Scientist: The target is a nucleotidyltransferase domain-containing protein from the TACK group of archaea, possibly just one domain of it. Its sequence is: MSLEKIKEPYRSLIEKLLDLLLSKLGDKLVSVIVYGSVARGSARKDSDIDLLIIAESLPKSRMMRQKLFLSIEGNLEPLMNDLWDKGFYLDFSPIMLSPEEASKIRPIYLDMVEDSIILYDKNGFFKSRLNGVT

The binder is a nanobody, numbered sequentially rather than by an antibody scheme, and starts as: DVQLQESGGGLVQAGGSLRLSCAASGSFFDFFRVGWWRQAPGKEREFVARIKANGSIRLADSVKGRFTISIDSAENTLALQMNRLKPEDTAVYYCFAHDDGYYWGQGTQVTVSS

Backbone model:
Amino acid sequence: MSLEKIKEPYRSLIEKLLDLLLSKLGDKLVSVIVYGSVARGSARKDSDIDLLIIAESLPKSRMMRQKLFLSIEGNLEPLMNDLWDKGFYLDFSPIMLSPEEASKIRPIYLDMVEDSIILYDKNGFFKSRLNGVT
Amino acid sequence: DVQLQESGGGLVQAGGSLRLSCAASGSFFDFFRVGWWRQAPGKEREFVARIKANGSIRLADSVKGRFTISIDSAENTLALQMNRLKPEDTAVYYCFAHDDGYYWGQGTQVTVSS
Repeated sequence: MSLEKIKEPYRSLIEKLLDLLLSKLGDKLVSVIVYGSVARGSARKDSDIDLLIIAESLPKSRMMRQKLFLSIEGNLEPLMNDLWDKGFYLDFSPIMLSPEEASKIRPIYLDMVEDSIILYDKNGFFKSRLNGVT
Repeated sequence: DVQLQESGGGLVQAGGSLRLSCAASGSFFDFFRVGWWRQAPGKEREFVARIKANGSIRLADSVKGRFTISIDSAENTLALQMNRLKPEDTAVYYCFAHDDGYYWGQGTQVTVSS
């Protein structure tokens, strides 16, 4: 799945995040998808980076998932600070789901059908779910 | 299901101050990030300031040194202290909260006269 579809400065930042997700979650990481304006190539300097992250053994509570993501994101703080100084008011907007949660038909998948970019997808897990929506 | 309500807007002369507040039906500490955007007439909505769940604060360059964002945990309110206001700060100010989606308030008008 192709990072080259994503424009700079988002591509380099997202590539580093993917490396950190793989390092932290290892075999538990199932899928990473970019959607929204960054995936469409229409992001403004103050646009979010919308992410869907599917992983096994996630904490049950949403707040604990947010803390997990923030701990991973913290390793990007210097790079993100530099981008903010250049006027890119970006933040990641993650949705983190277990494979079971992601297997259900979800309204957010309708936003992803034509414009999402799949960065990582173990055994095609997410791609097969997306095809089932269409 | 989260409801956000802004208050504290109004008319102020240039150089003056206003304090905006936002009340929420849930705890602001339960959101991934919370903050403020604004929209001037005929312009696109623009970022103002936000606080993340880990306490990280960011402001747009145009308001740095003049605006301060904070959460009052005792009253569960998000605040935007606006000092040294300029006519270009005139806009509708929106409180937001973000977790797996965005929640927005209805907005409060701030008008800065020269």

What is the site like?

Colleague: The target offers a helical stretch including Q66, F69, L70 and W84, strand residues F92 to I95, and loops bearing acidic D46, D48 and D91. Every structure and outcome here is computed, and none is measured.

Scientist: The first variant combines F29E in the binder's CDR1 with S56E in CDR2. F29 only grazes the target's M63, as S56 does its E77. What happens?

Colleague: The pair is predicted to boost binding and becomes the incumbent. E29 still grazes M63, and E56 sits near the like-charged E77, so neither explains the gain directly. Elsewhere, the binder's D30 backbone gains a hydrogen bond to target Q66, and its Y102 bonds to target D50 and S93, while its K52 loses a salt bridge to D91. Neither substitution can be credited alone.

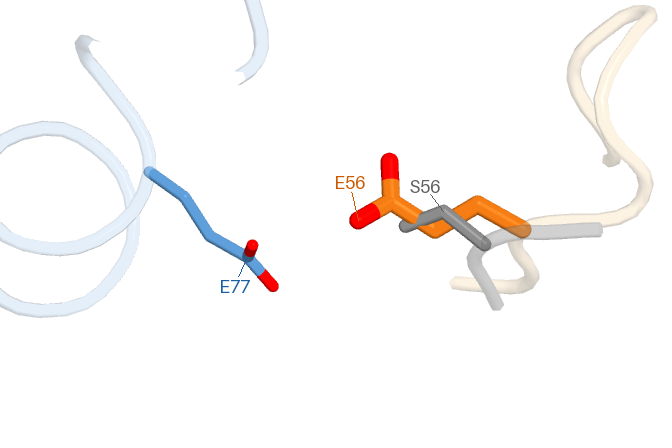
S56E beside target E77, with the old side chain gray, the new one orange and target residues blue. Only one of the repeated predictions is pictured each time, with dashes for its possible hydrogen bonds; some don't hold up in repeat predictions, and the text doesn't count them.

Scientist: What about D100N in CDR3, where the aspartate brushes the target's R62 and I95?

Colleague: It scores about level with the incumbent, so D100 stays. The asparagine rests against I95 and hydrogen-bonds to the target's M96 backbone, but binder Y102 loses its bond to D50. These changes may offset one another.

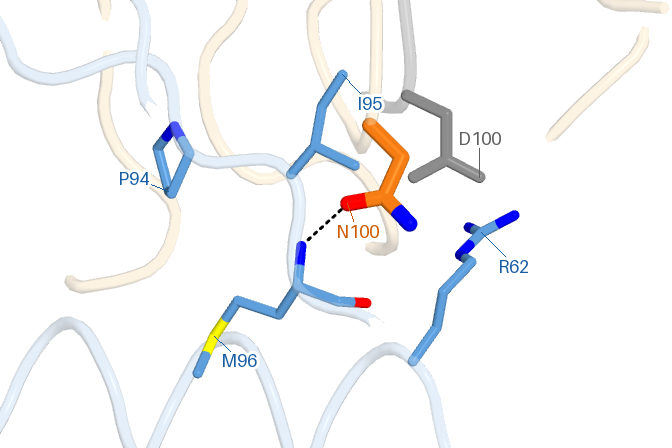
D100N with target R62, P94, I95 and M96.

Scientist: Binder E56 lies close to the target's negative E77. How does E56N fare?

Colleague: Predicted binding is essentially unchanged, and E56 remains. Asparagine replaces the like-charge pairing with a hydrogen bond to E77. That looks attractive, but the position probably contributes little either way.

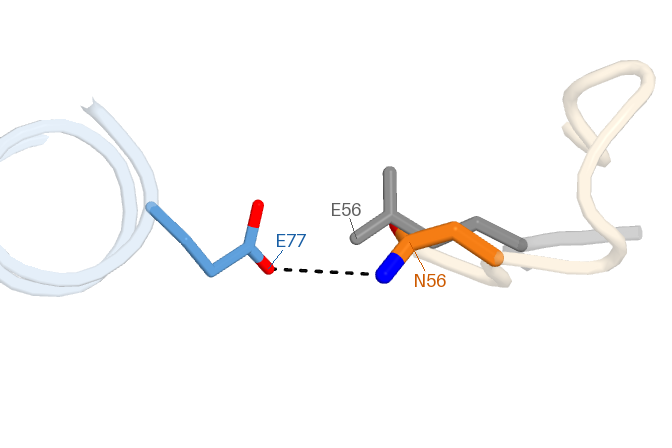
E56N beside target E77.

Scientist: In CDR1, F32 nestles against the target's Q66, F69, L70 and P94. What does F32D do?

Colleague: It is computed to be strongly unfavorable and is dropped. Aspartate keeps only Q66, and the binder's D30 and Y102 each lose a hydrogen bond, although K52 regains its bridge to D91. A short, charged side chain likely leaves this hydrophobic patch uncovered and is costly to shield from water.

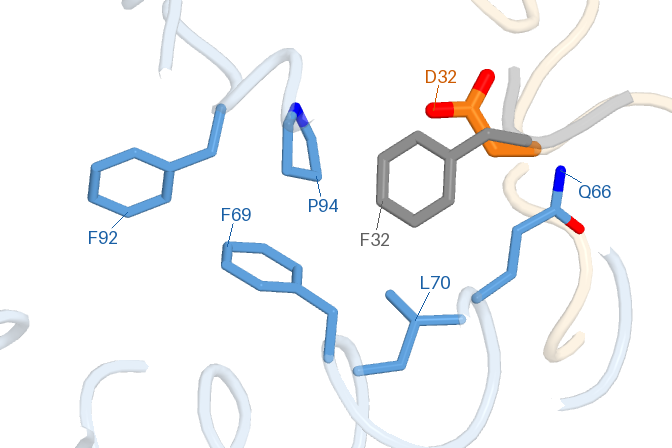
F32D among target Q66, F69, L70, F92 and P94.

Scientist: Take R58F with Y102N. In CDR2, R58 hydrogen-bonds to the target's N81 and lies against W84. In CDR3, Y102 bonds to target D48, D50 and S93.

Colleague: That variant scores far below the incumbent, and neither change is kept. F58 touches N81 and W84 without the hydrogen bond, and N102 hardly reaches D48. The binder's R33 also loses its bonds to the target's F92 backbone and S93 and now touches W84, suggesting a shifted pose. Lost polar contacts may be responsible, but the blame can't be divided.

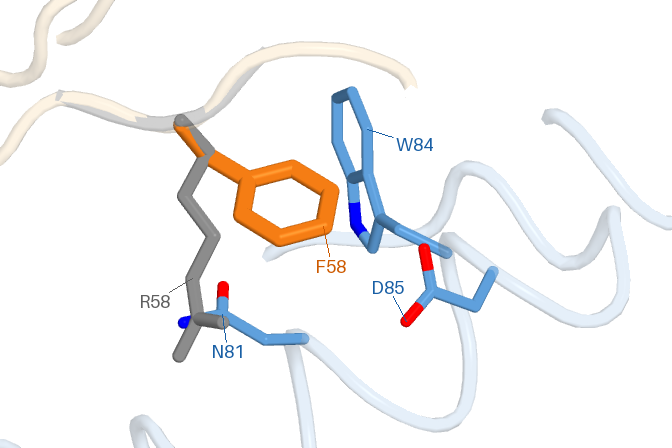
R58F with target N81, W84 and D85, the old binder laid onto the new pose.

Scientist: And H98F in CDR3? The histidine rests on the target's S93.

Colleague: This one outperforms the incumbent in silico and takes its place. Phenylalanine keeps S93 and also reaches the target's P94, while binder Y102 gives up some packing against D48. Aromatic rings sit well against proline, so the gain plausibly comes from covering more of the nonpolar surface that F32 also touches.

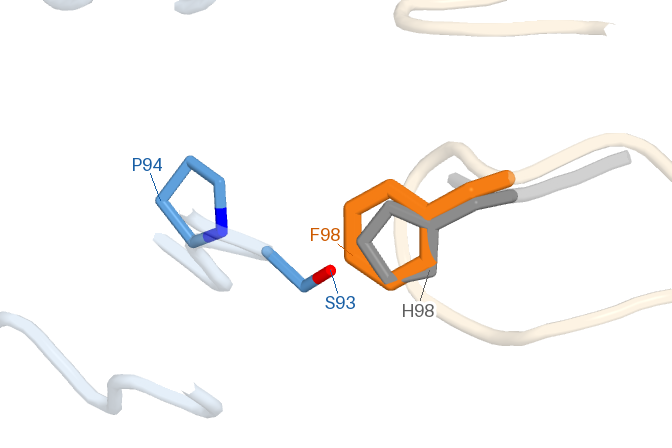
H98F against target S93 and P94.

Scientist: CDR2's L59 makes only a glancing contact with the target's W84. Does L59I matter?

Colleague: The prediction hardly moves, so leucine stays. Isoleucine has no consistent contact with the target, and there was apparently little to lose.

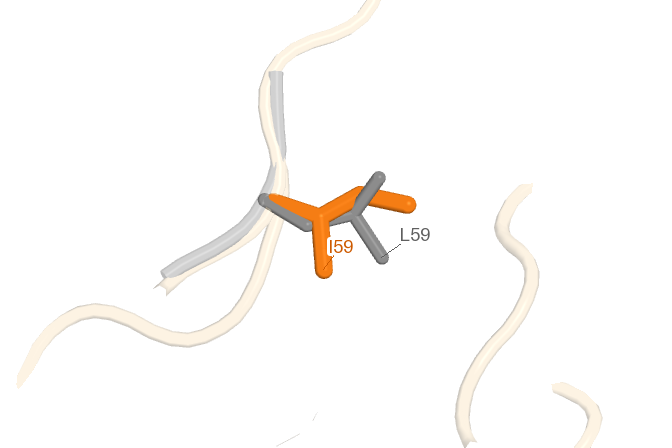
L59I, with no target residue close enough to be drawn.

Scientist: Binder Y102 now hydrogen-bonds to the target's D48 and S93 and leans on S93. What of Y102D?

Colleague: It is computed to be neutral and isn't adopted. Aspartate gives up those bonds and puts a negative charge near D48, so the contacts don't explain the tolerance. The tyrosine seems dispensable here. That casts some suspicion on R58F in the earlier pair, though the replacement and background both differ.

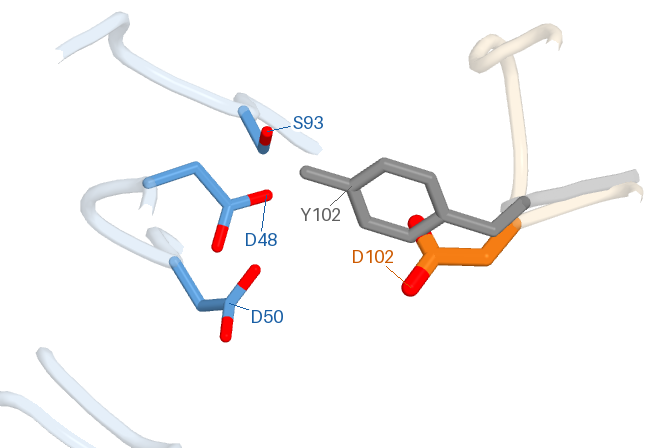
Y102D near target D48, D50 and S93.

Scientist: Suppose D99E accompanies Y102F. In CDR3, D99 forms a salt bridge with the target's R62 and a hydrogen bond with Q66, while Y102 bonds to D48 and S93.

Colleague: Together they match the incumbent in silico, without replacing it. E99 merely rests against R62, F102 lies on D48 and S93, and binder D100 picks up contact with R62. The lost polar bonds may be worth little, or the new packing may compensate.

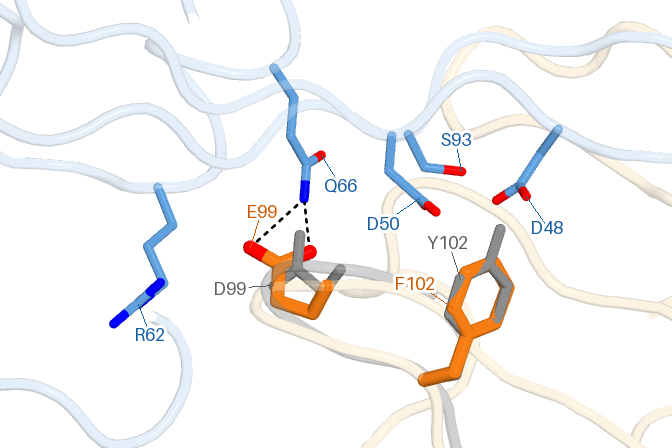
D99E and Y102F with target D48, D50, R62, Q66 and S93.

Scientist: How about D30E in CDR1, where the binder's backbone hydrogen-bonds to target Q66?

Colleague: No real change in binding is predicted, and D30 is retained. Glutamate keeps that bond and adds contact with the target's M63, while binder D100 settles against R62. A main-chain bond needs no particular side chain, which may explain the tolerance.

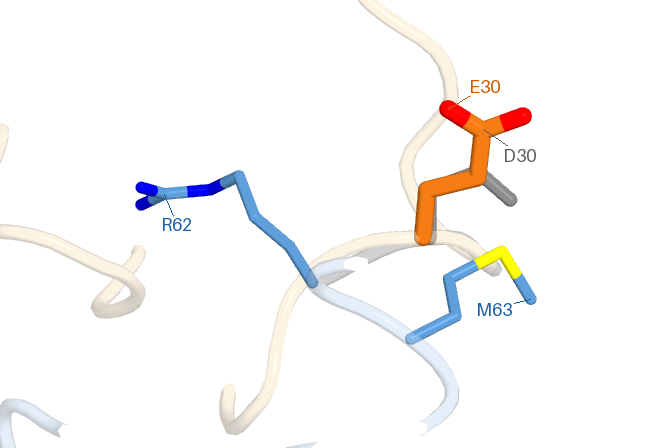
D30E near target R62 and M63.

Scientist: Consider R58K with F98Y. Binder R58 bonds to target N81 and touches both N81 and W84, while F98 covers S93 and P94.

Colleague: The variant scores alongside the incumbent, which stands. Lysine preserves the N81 bond and W84 contact. Tyrosine still touches S93 and hydrogen-bonds to the backbone of S93 and P94, but binder Y102 loses its bond to S93. Both substitutions retain much of the original chemistry, and the added bonds bring no evident net benefit.

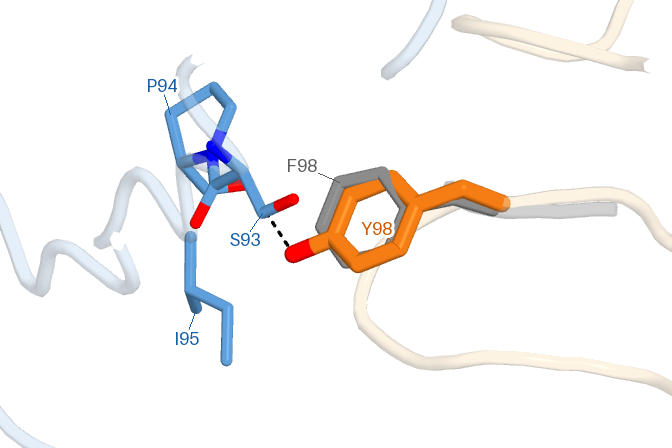
F98Y with target S93, P94 and I95.

Scientist: What does F32M do, given the phenylalanine's contacts with target Q66, F69, L70 and P94?

Colleague: It is predicted to diminish binding, so F32 stays. Methionine reaches all four residues, although binder N54 loses contact with L70. The penalty is milder than with aspartate. Hydrophobicity probably helps, but a flexible chain may fill the space less snugly than a flat, rigid ring.

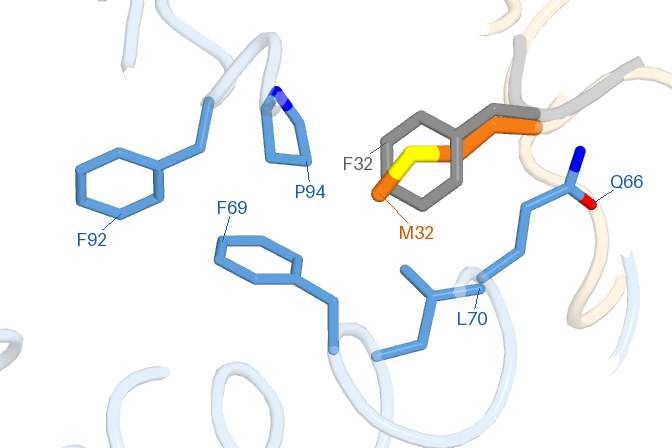
F32M among target Q66, F69, L70, F92 and P94.

Scientist: And R58K alone, replacing the arginine that meets the target's N81 and W84?

Colleague: The computed effect is negligible, and arginine is kept. Lysine again bonds to N81 and lies against W84. Either long, positive side chain seems able to donate a hydrogen bond while resting on the tryptophan.

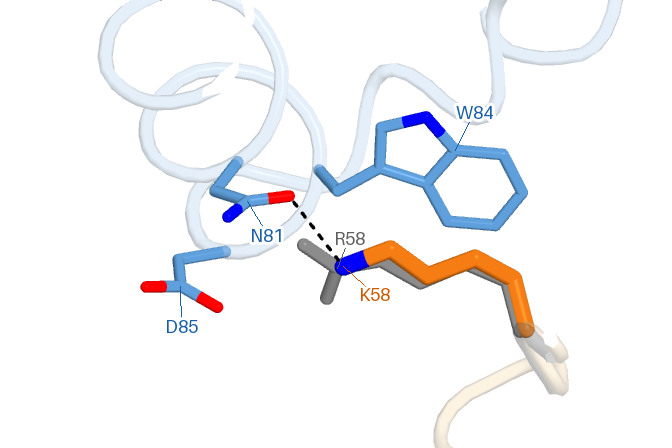
R58K beside target N81, W84 and D85.

Scientist: Now K52P with F98L. CDR2's K52 forms a salt bridge with the target's E73, and F98 sits on S93 and P94.

Colleague: The pair underperforms badly in silico and is discarded. No reliable binding arrangement emerges, so new contacts can't be described. Proline removes the charge and could distort CDR2, while leucine removes an aromatic ring. Either or both could be responsible.

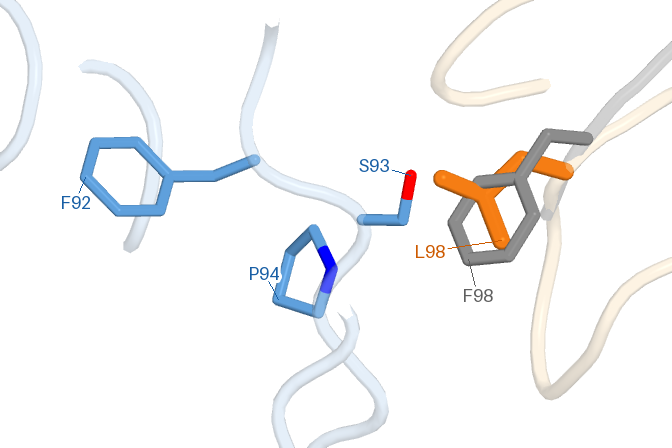
F98L with target F92, S93 and P94.

Scientist: What about F32S, at the binder ring that meets target Q66, F69, L70 and P94?

Colleague: Binding is predicted to diminish sharply, and the incumbent holds. Serine touches only Q66. The binder's D30 loses its backbone bond and N54 its L70 contact, despite some gains in CDR3. Since serine is uncharged, the missing hydrophobic bulk probably explains much of aspartate's penalty too.

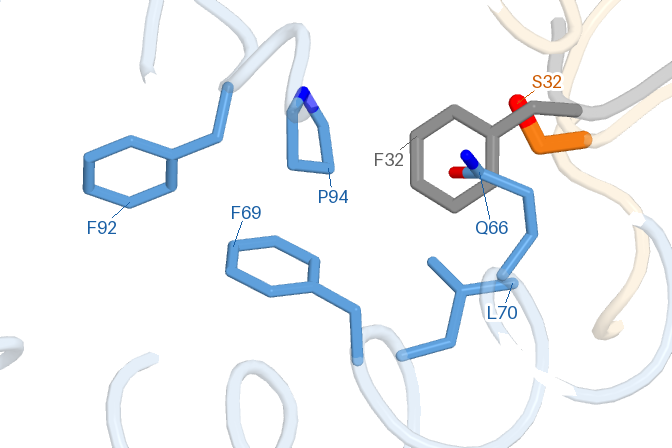
F32S among target Q66, F69, L70, F92 and P94.

Scientist: How does D30T fare with F32Y? Binder D30 bonds through its backbone to target Q66, and F32 contacts Q66, F69, L70 and P94.

Colleague: They score about even with the incumbent and aren't carried forward. Threonine keeps the backbone bond and touches the target's M63. Tyrosine keeps all four contacts and adds a hydrogen bond to target E73. This fits a preference for an aromatic ring at 32, although tyrosine isn't assessed alone.

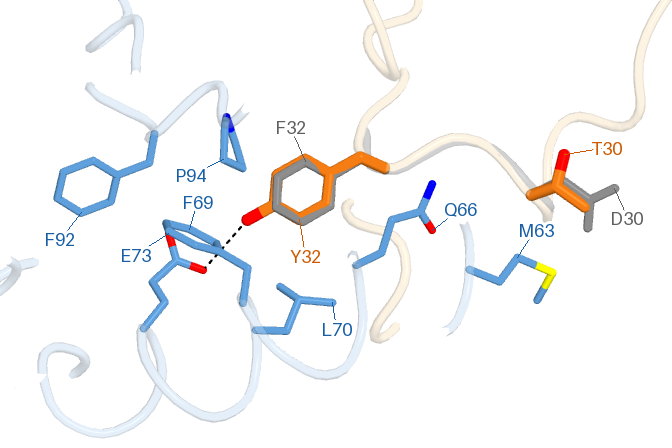
D30T and F32Y with target M63, Q66, F69, L70, E73, F92 and P94.

Scientist: Which design is best overall?

Colleague: The one carrying F29E, S56E and H98F. It scores far above the starting nanobody, and its interface is predicted with confidence. Its sequence is: DVQLQESGGGLVQAGGSLRLSCAASGSFEDFFRVGWWRQAPGKEREFVARIKANGEIRLADSVKGRFTISIDSAENTLALQMNRLKPEDTAVYYCFAFDDGYYWGQGTQVTVSS

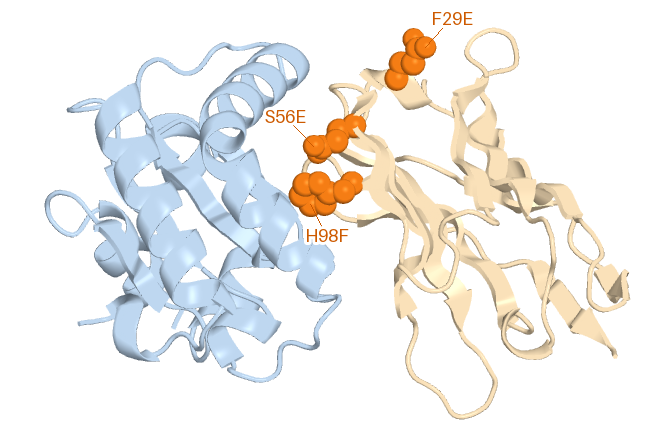
The final complex, with the target pale blue, the binder pale orange and side chains differing from the start as orange spheres.

Scientist: So what does this target want from a binder?

Colleague: The predictions favor aromatic rings at binder position 32, against the target's F69, L70 and P94, and at 98, against S93 and P94. Phenylalanine suits both, and tyrosine is tolerated in the pairs examined. At 58, they accept arginine or lysine to meet N81 and W84.

The modelled interface also sets positive binder residues against target acids: R33 with D48 and D91, R50 with D91, and K52 with E73. In the framework, W37 and F47 touch target D46, F47 also covers W84 and Y89, and E44 pairs with target R44. None of these is varied alone, so their individual worth is unknown.

Binder positions 30, 56, 59, 99, 100 and 102 look more forgiving, and extra hydrogen bonds don't by themselves improve predicted binding. The predictions argue against small or acidic residues at 32, less strongly against methionine there, and against the combinations R58F with Y102N and K52P with F98L.